Researcher: The target is the RecA-dependent nuclease known as Recombination enhancement, from Pseudomonadota.

Target sequence: MSKAARNHMDKVAQLPCVICLYKLGVETRPVHVHHDTVPADDFAVAALCPEHHQGSTGVHGLHRRAFKAMWRLTDTDLLAMTNRAIAEGR

Starting nanobody, numbered sequentially: QVQLVESGGGLVQAGGSLRLSCAASGRTGSTFISAWFRQAPGKEREFVAAVYVFEEPNYADSVKGRFTISRDNAKNTVFLQMNSLKPEDTAVYYCAAVVLTRRSGTGSLKMYWGQGTQVTVSS

The predicted pose of the binder on its target:
């Protein structure tokens, strides 16, 4: 893992959960850093609380299609919301 | 701390209709999503429909135009009106609720599931 990738992932780890923030209007911390692509890319990561990461409503708790449907997400929304949270100084 | 109980399942002929109900009790005031899922034998549990606090309902493509989700807040009850039923709709139907519980400085999400109600659509 490059220094730039580690710095990025460390920044993402300090964000609130992006689903809680942008879909529910609440700040939930701490988060897991979720790799959102296959193959994994250390820059293609999202900030997700334990529930949205591994819980029954989360990206690993539901099948991916059901997760996206439940949370009304496009394929790129987790990455876009994470980048937005960084840009907004969250 | 939320209990969900489904009712209204049964046997119905293809082309018929059923209305499922999901009664919620307990701390339901922070429910952000109410949803229906279904699972046929040997298949993964799949999303059917959801109703949200501030967004339009969402439906799986396979049920759009045939199923309608609604919520009666006074009764803490969510409904699934299922019309034009097909044998492919045969499954156990589960209701689910996503509840946000607040703690000082952090939020916590909980998902609650009902026990399921069988829907069987015969040819």

Modeller: All structures and binding outcomes here come from computational prediction, and none has been measured in an assay.

Researcher: What does P57->L do in the nanobody's CDR2?

Modeller: The mutant ranks higher and becomes the parent. Proline only grazes target R72, and leucine has no lasting contact, so the benefit seems indirect. The salt bridge to R72 passes from binder E55 to E56, which gives up its backbone hydrogen bond there. Binder I33 and A35 also gain contacts with target L24 and M70, respectively. Removing proline's backbone constraint may let the loop settle differently.

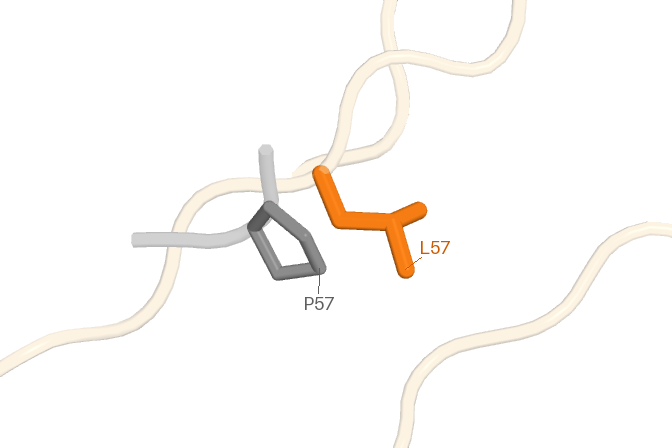
P57->L, with no target residue near enough to draw; close-ups show the old side chain in gray, the new in orange and target residues in blue. Dashes in these pictures mark polar contacts in a single prediction; some don't hold up in repeat predictions, and the text doesn't count them.

Researcher: How about L100->Y in CDR3?

Modeller: Its rank is essentially unchanged, so the parent keeps leucine. Tyrosine rests against target V26, which leucine only brushes, but binder A35 loses its contact with target M70. The two effects may offset each other.

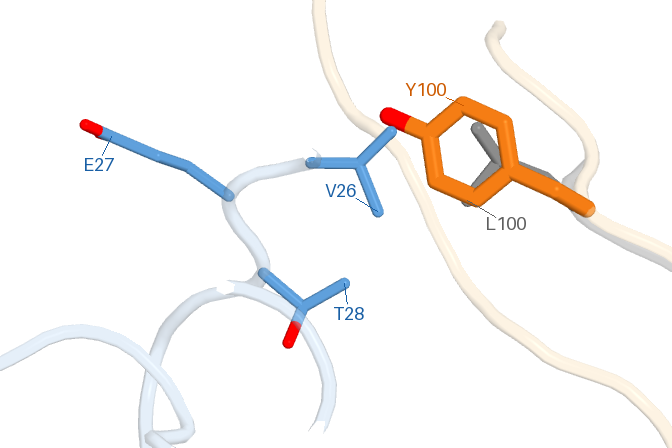
L100->Y beside target V26, E27 and T28.

Researcher: And reversing a CDR2 charge with E56->K?

Modeller: That gives a poorer predicted binder. Glutamate lies against target R72 and forms a salt bridge with it, whereas lysine places a positive charge near the positive arginine. Trading attraction for repulsion is the likely cost.

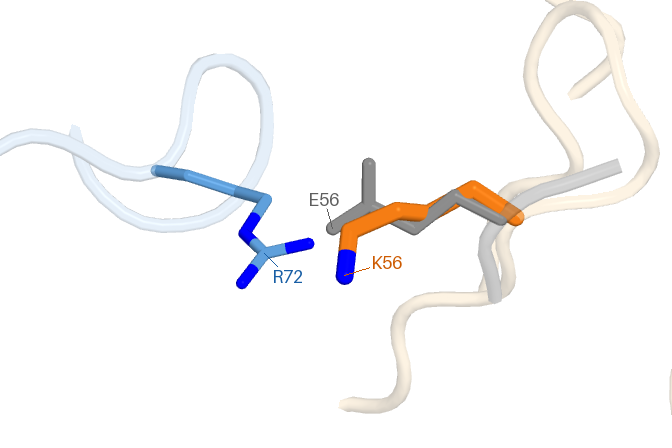
E56->K with target R72.

Researcher: What happens with Y52->Q, also in CDR2?

Modeller: It ranks far lower. Tyrosine hydrogen-bonds to the backbone of target M70 and leans on R72. Glutamine keeps the bond but loses the arginine contact. Binder A35 and V98 also part from target M70 and W71, despite new contacts elsewhere. The hydrogen bond alone appears insufficient without the ring's broad face.

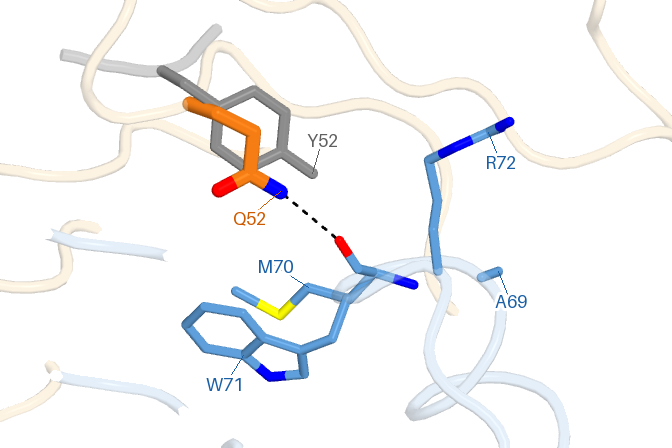
Y52->Q with target A69, M70, W71 and R72.

Researcher: What about N58->Y in the same loop?

Modeller: Predicted binding is much poorer, and the mutant has no reliable placement on the target. The parent's asparagine hydrogen-bonds to the backbone of target A69 and sits against R72. A bulky ring probably cannot reproduce that short-range fit.

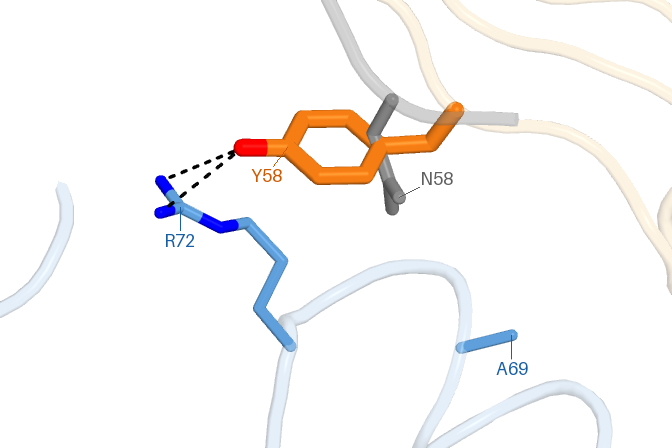
N58->Y near target A69 and R72.

Researcher: And the smaller N58->I?

Modeller: This too ranks far lower, with no dependable binding arrangement. Isoleucine is closer to asparagine in size, but its side chain cannot hydrogen-bond. Together, the two substitutions suggest that the backbone of target A69 needs a compact, polar partner.

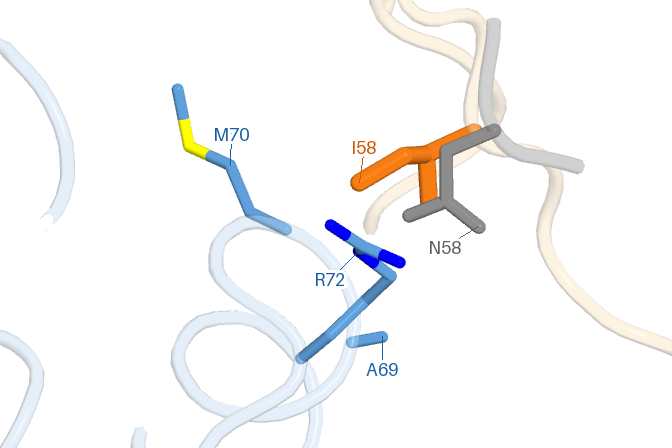
N58->I near target A69, M70 and R72.

Researcher: How does L100->R fare?

Modeller: It is a much poorer predicted binder, and how it would sit on the target is uncertain. Leucine only just reaches target V26, so lost contact hardly explains the drop. Since tyrosine is tolerated here, arginine's charge beside the nonpolar valine is a likelier problem than size.

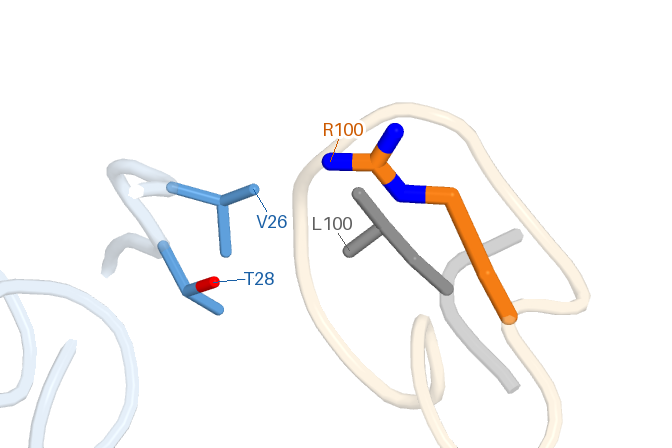
L100->R near target V26 and T28.

Researcher: Could Y52->E pair with the target's arginine?

Modeller: The mutant ranks far lower. Glutamate forms no salt bridge with target R72, or any persistent contact, so both of tyrosine's interactions disappear. Binder V98 and W113 also lose their contacts with target W71 and T57. An opposite charge nearby seems of little use without the geometry to pair with it.

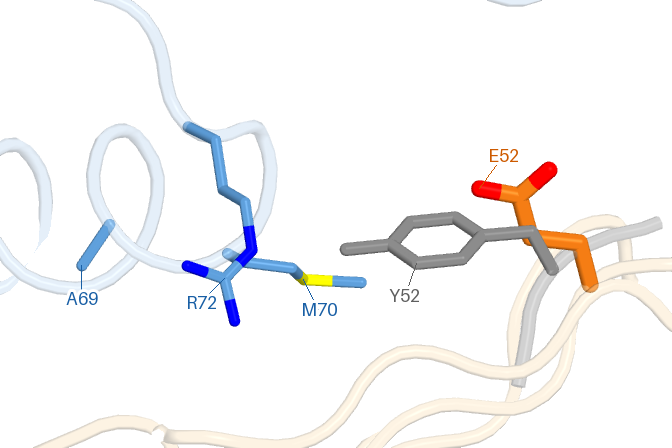
Y52->E with target A69, M70 and R72.

Researcher: What does M111->L do in CDR3?

Modeller: The rank falls sharply, and the prediction yields no trustworthy complex. The parent's methionine rests on target T57. Leucine is similarly hydrophobic but branched and less adaptable, so it may not fit a space that a flexible chain can thread through.

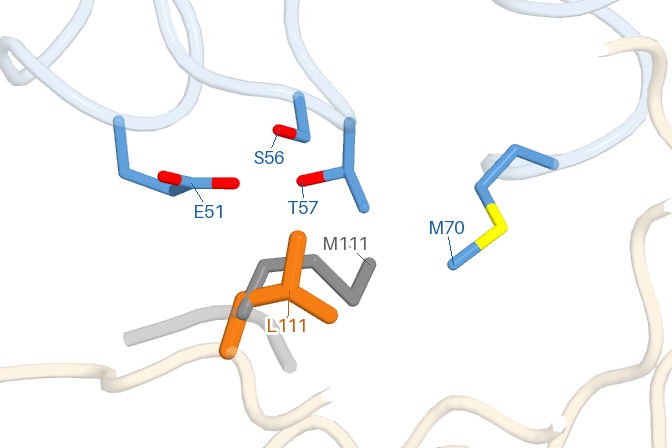
M111->L near target E51, S56, T57 and M70.

Researcher: And Y52->L?

Modeller: It ranks lower, though by less than glutamine or glutamate there. Leucine only skims target M70 and W71, losing tyrosine's hydrogen bond and its contact with R72. Binder N58 gains hydrogen bonds to R72 and the M70 backbone, but binder A35, F37 and E44 lose contacts. All three replacements suggest that tyrosine's combination of ring and hydroxyl matters.

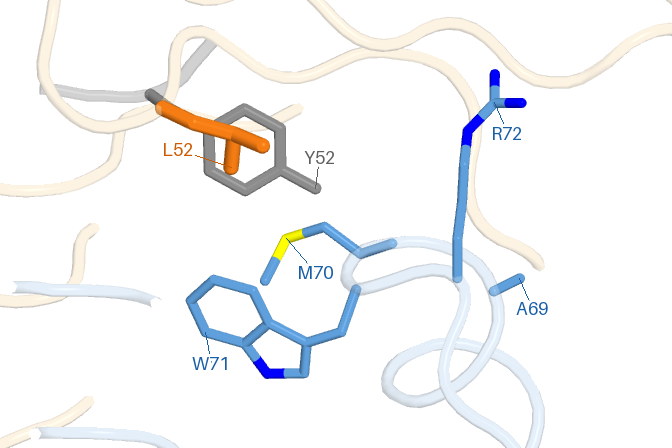
Y52->L with target A69, M70, W71 and R72.

Researcher: What about L109->F in CDR3?

Modeller: This is a far poorer predicted binder, with no convincing position on the target. Leucine nestles against C20 and L24 on a target helix. Phenylalanine keeps the hydrophobic character, so its larger, rigid ring is the probable difficulty.

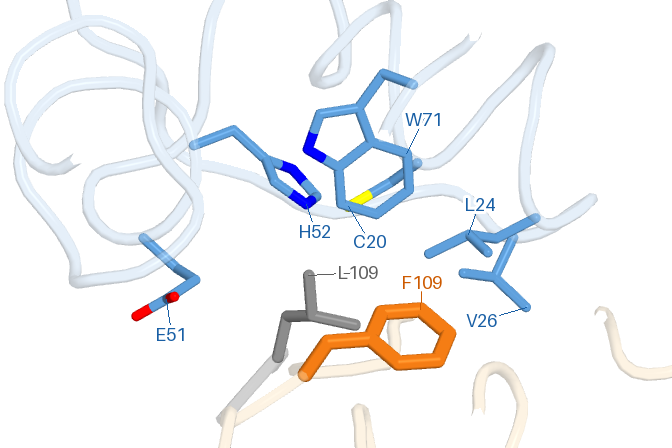
L109->F near target C20, L24, V26, E51, H52 and W71.

Researcher: How does G107->L compare, in the same loop?

Modeller: It ranks higher and is the new parent. Glycine and leucine both make only glancing contact with target E27 and T28, so the contacts do not explain the gain. Replacing a flexible glycine might steady CDR3.

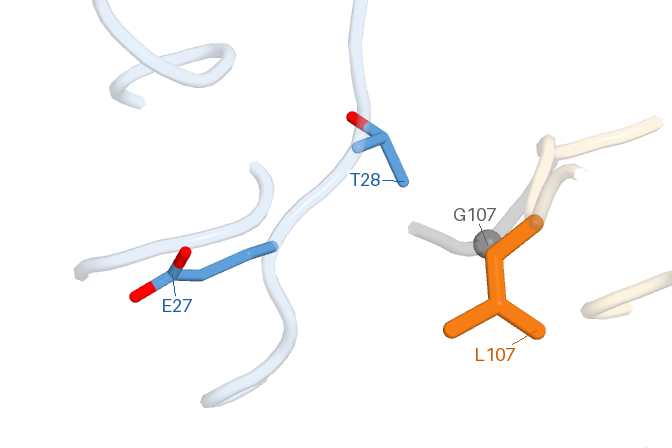
G107->L beside target E27 and T28.

Researcher: What happens with M111->A?

Modeller: Predicted binding improves, and the alanine is carried forward. In this parent, methionine contacts target E51, G55 and T57. Alanine keeps the T57 contact, and its backbone now hydrogen-bonds to E51. A small side chain plausibly lets the main chain approach the target, which would also fit the result with leucine.

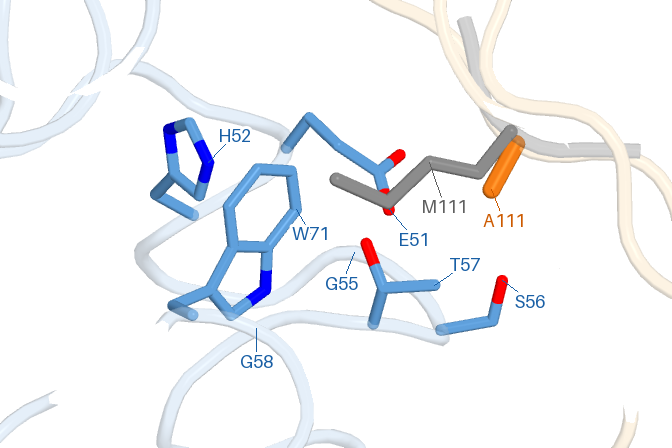
M111->A with target E51, H52, G55, S56, T57, G58 and W71.

Researcher: And L107->N?

Modeller: The two rank about equally, so leucine stays. It lightly brushes target E27, T28 and R29, while asparagine hydrogen-bonds to the E27 backbone and lies against T28. The added bond brings no clear benefit, perhaps because water can satisfy the same groups.

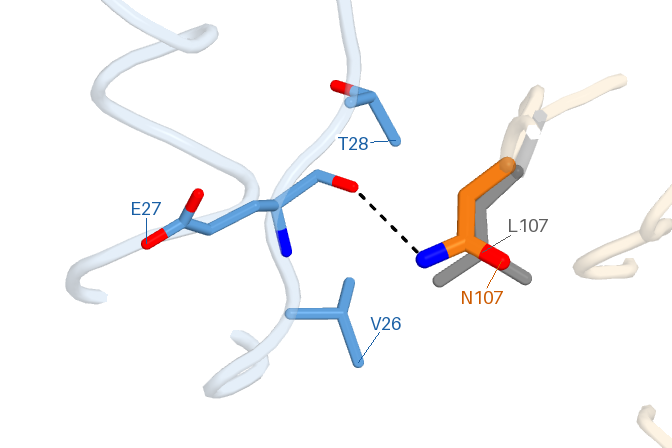
L107->N beside target V26, E27 and T28.

Researcher: What does A111->I do?

Modeller: It ranks far below the parent. Isoleucine presses against target E51 and T57, but the backbone hydrogen bond to E51 is gone. Branched side chains now fare badly here twice, suggesting that their bulk holds the loop away. The original, unbranched methionine may be able to bend aside.

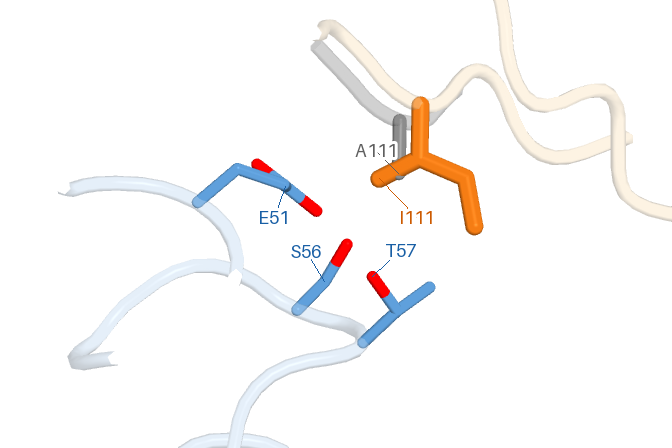
A111->I with target E51, S56 and T57.

Researcher: What about L100->Y on the current parent?

Modeller: This time it is a better predicted binder and is kept. Both residues contact target V26, but with tyrosine present, binder L107 also settles against V26 and T28. That seems to outweigh binder F32 leaving target L24 and V26, and binder I33 leaving M70. The earlier, neutral attempt had neither L107 nor A111, so the effect appears to depend on the surrounding loop. The new contacts point to L107, though no mutant isolates its part.

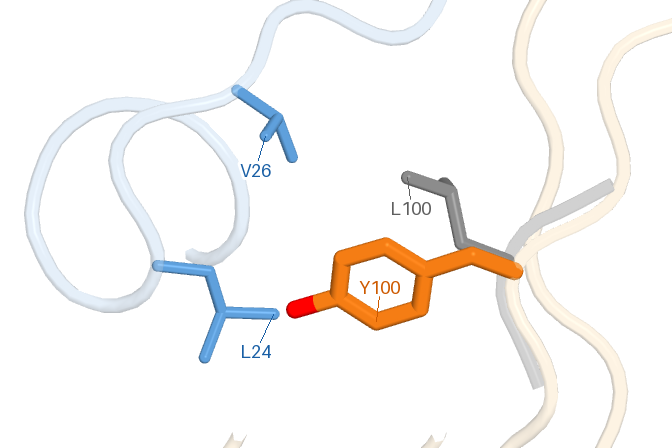
L100->Y beside target L24 and V26.

Researcher: And L109->M?

Modeller: The mutant ranks lower, leaving the parent in place. Leucine here contacts target C20 and E51. Methionine keeps E51 and reaches L24, C49 and H52, but loses C20. Binder L107 also leaves target T28, although binder E56 regains its salt bridge with R72. Taken with the phenylalanine result, this suggests that leucine's shape matters more than a wider reach.

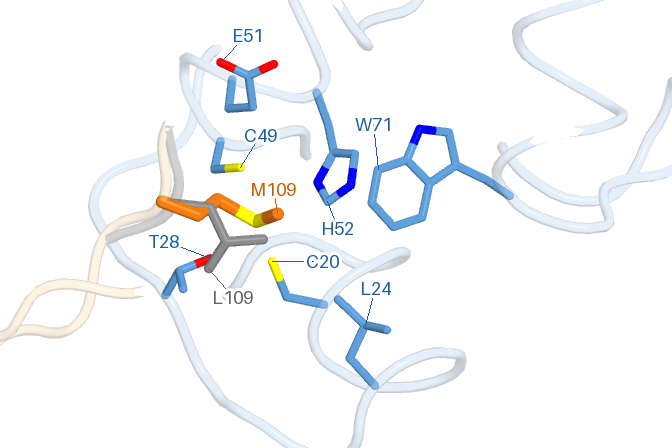
L109->M with target C20, L24, T28, C49, E51, H52 and W71.

Researcher: Which design comes out best overall?

Modeller: The one carrying P57->L/L100->Y/G107->L/M111->A. It ranks far higher than the start, and its interface is predicted with confidence.

Final sequence: QVQLVESGGGLVQAGGSLRLSCAASGRTGSTFISAWFRQAPGKEREFVAAVYVFEELNYADSVKGRFTISRDNAKNTVFLQMNSLKPEDTAVYYCAAVVYTRRSGTLSLKAYWGQGTQVTVSS

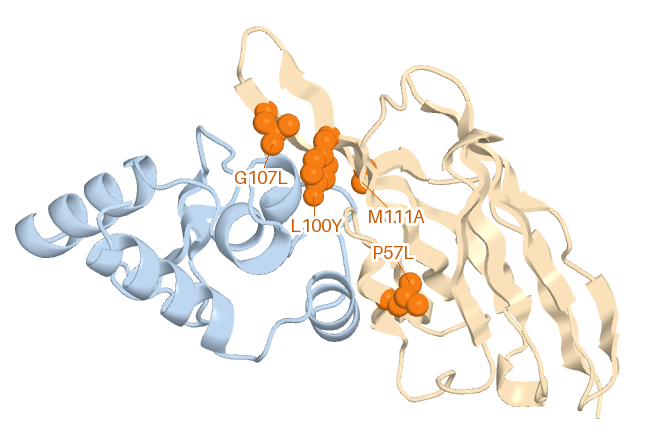
The final complex, with the target in pale blue, the binder in pale orange and side chains that differ from the start as orange spheres.

Researcher: What does this target want from a binder?

Modeller: The predictions favor hydrophobic cover around target M70 and W71, supplied by binder I33, A35 and V98 and by framework F37 and F47. Framework E44 meets target H63, while W113 contacts T57 and L62 and hydrogen-bonds to S56. None of those binder positions is varied, so their importance is inferred from contacts alone.

In CDR2, the preference is for tyrosine at 52 and asparagine at 58, which hydrogen-bond to the backbone of target M70 and A69 and both lie against R72. Every replacement tried for either ranks lower. Leucine is preferred to proline at 57, and a positive charge at 56, near R72, is best avoided.

In CDR3, the predictions favor leucine at 109 against target C20 and E51, and a small residue at 111, where alanine's backbone reaches E51. Beside target V26 and T28, they favor tyrosine at 100 together with leucine at 107, a position where both leucine and asparagine are tolerated before that tyrosine arrives. They disfavor arginine at 100, phenylalanine or methionine at 109, and branched bulk at 111.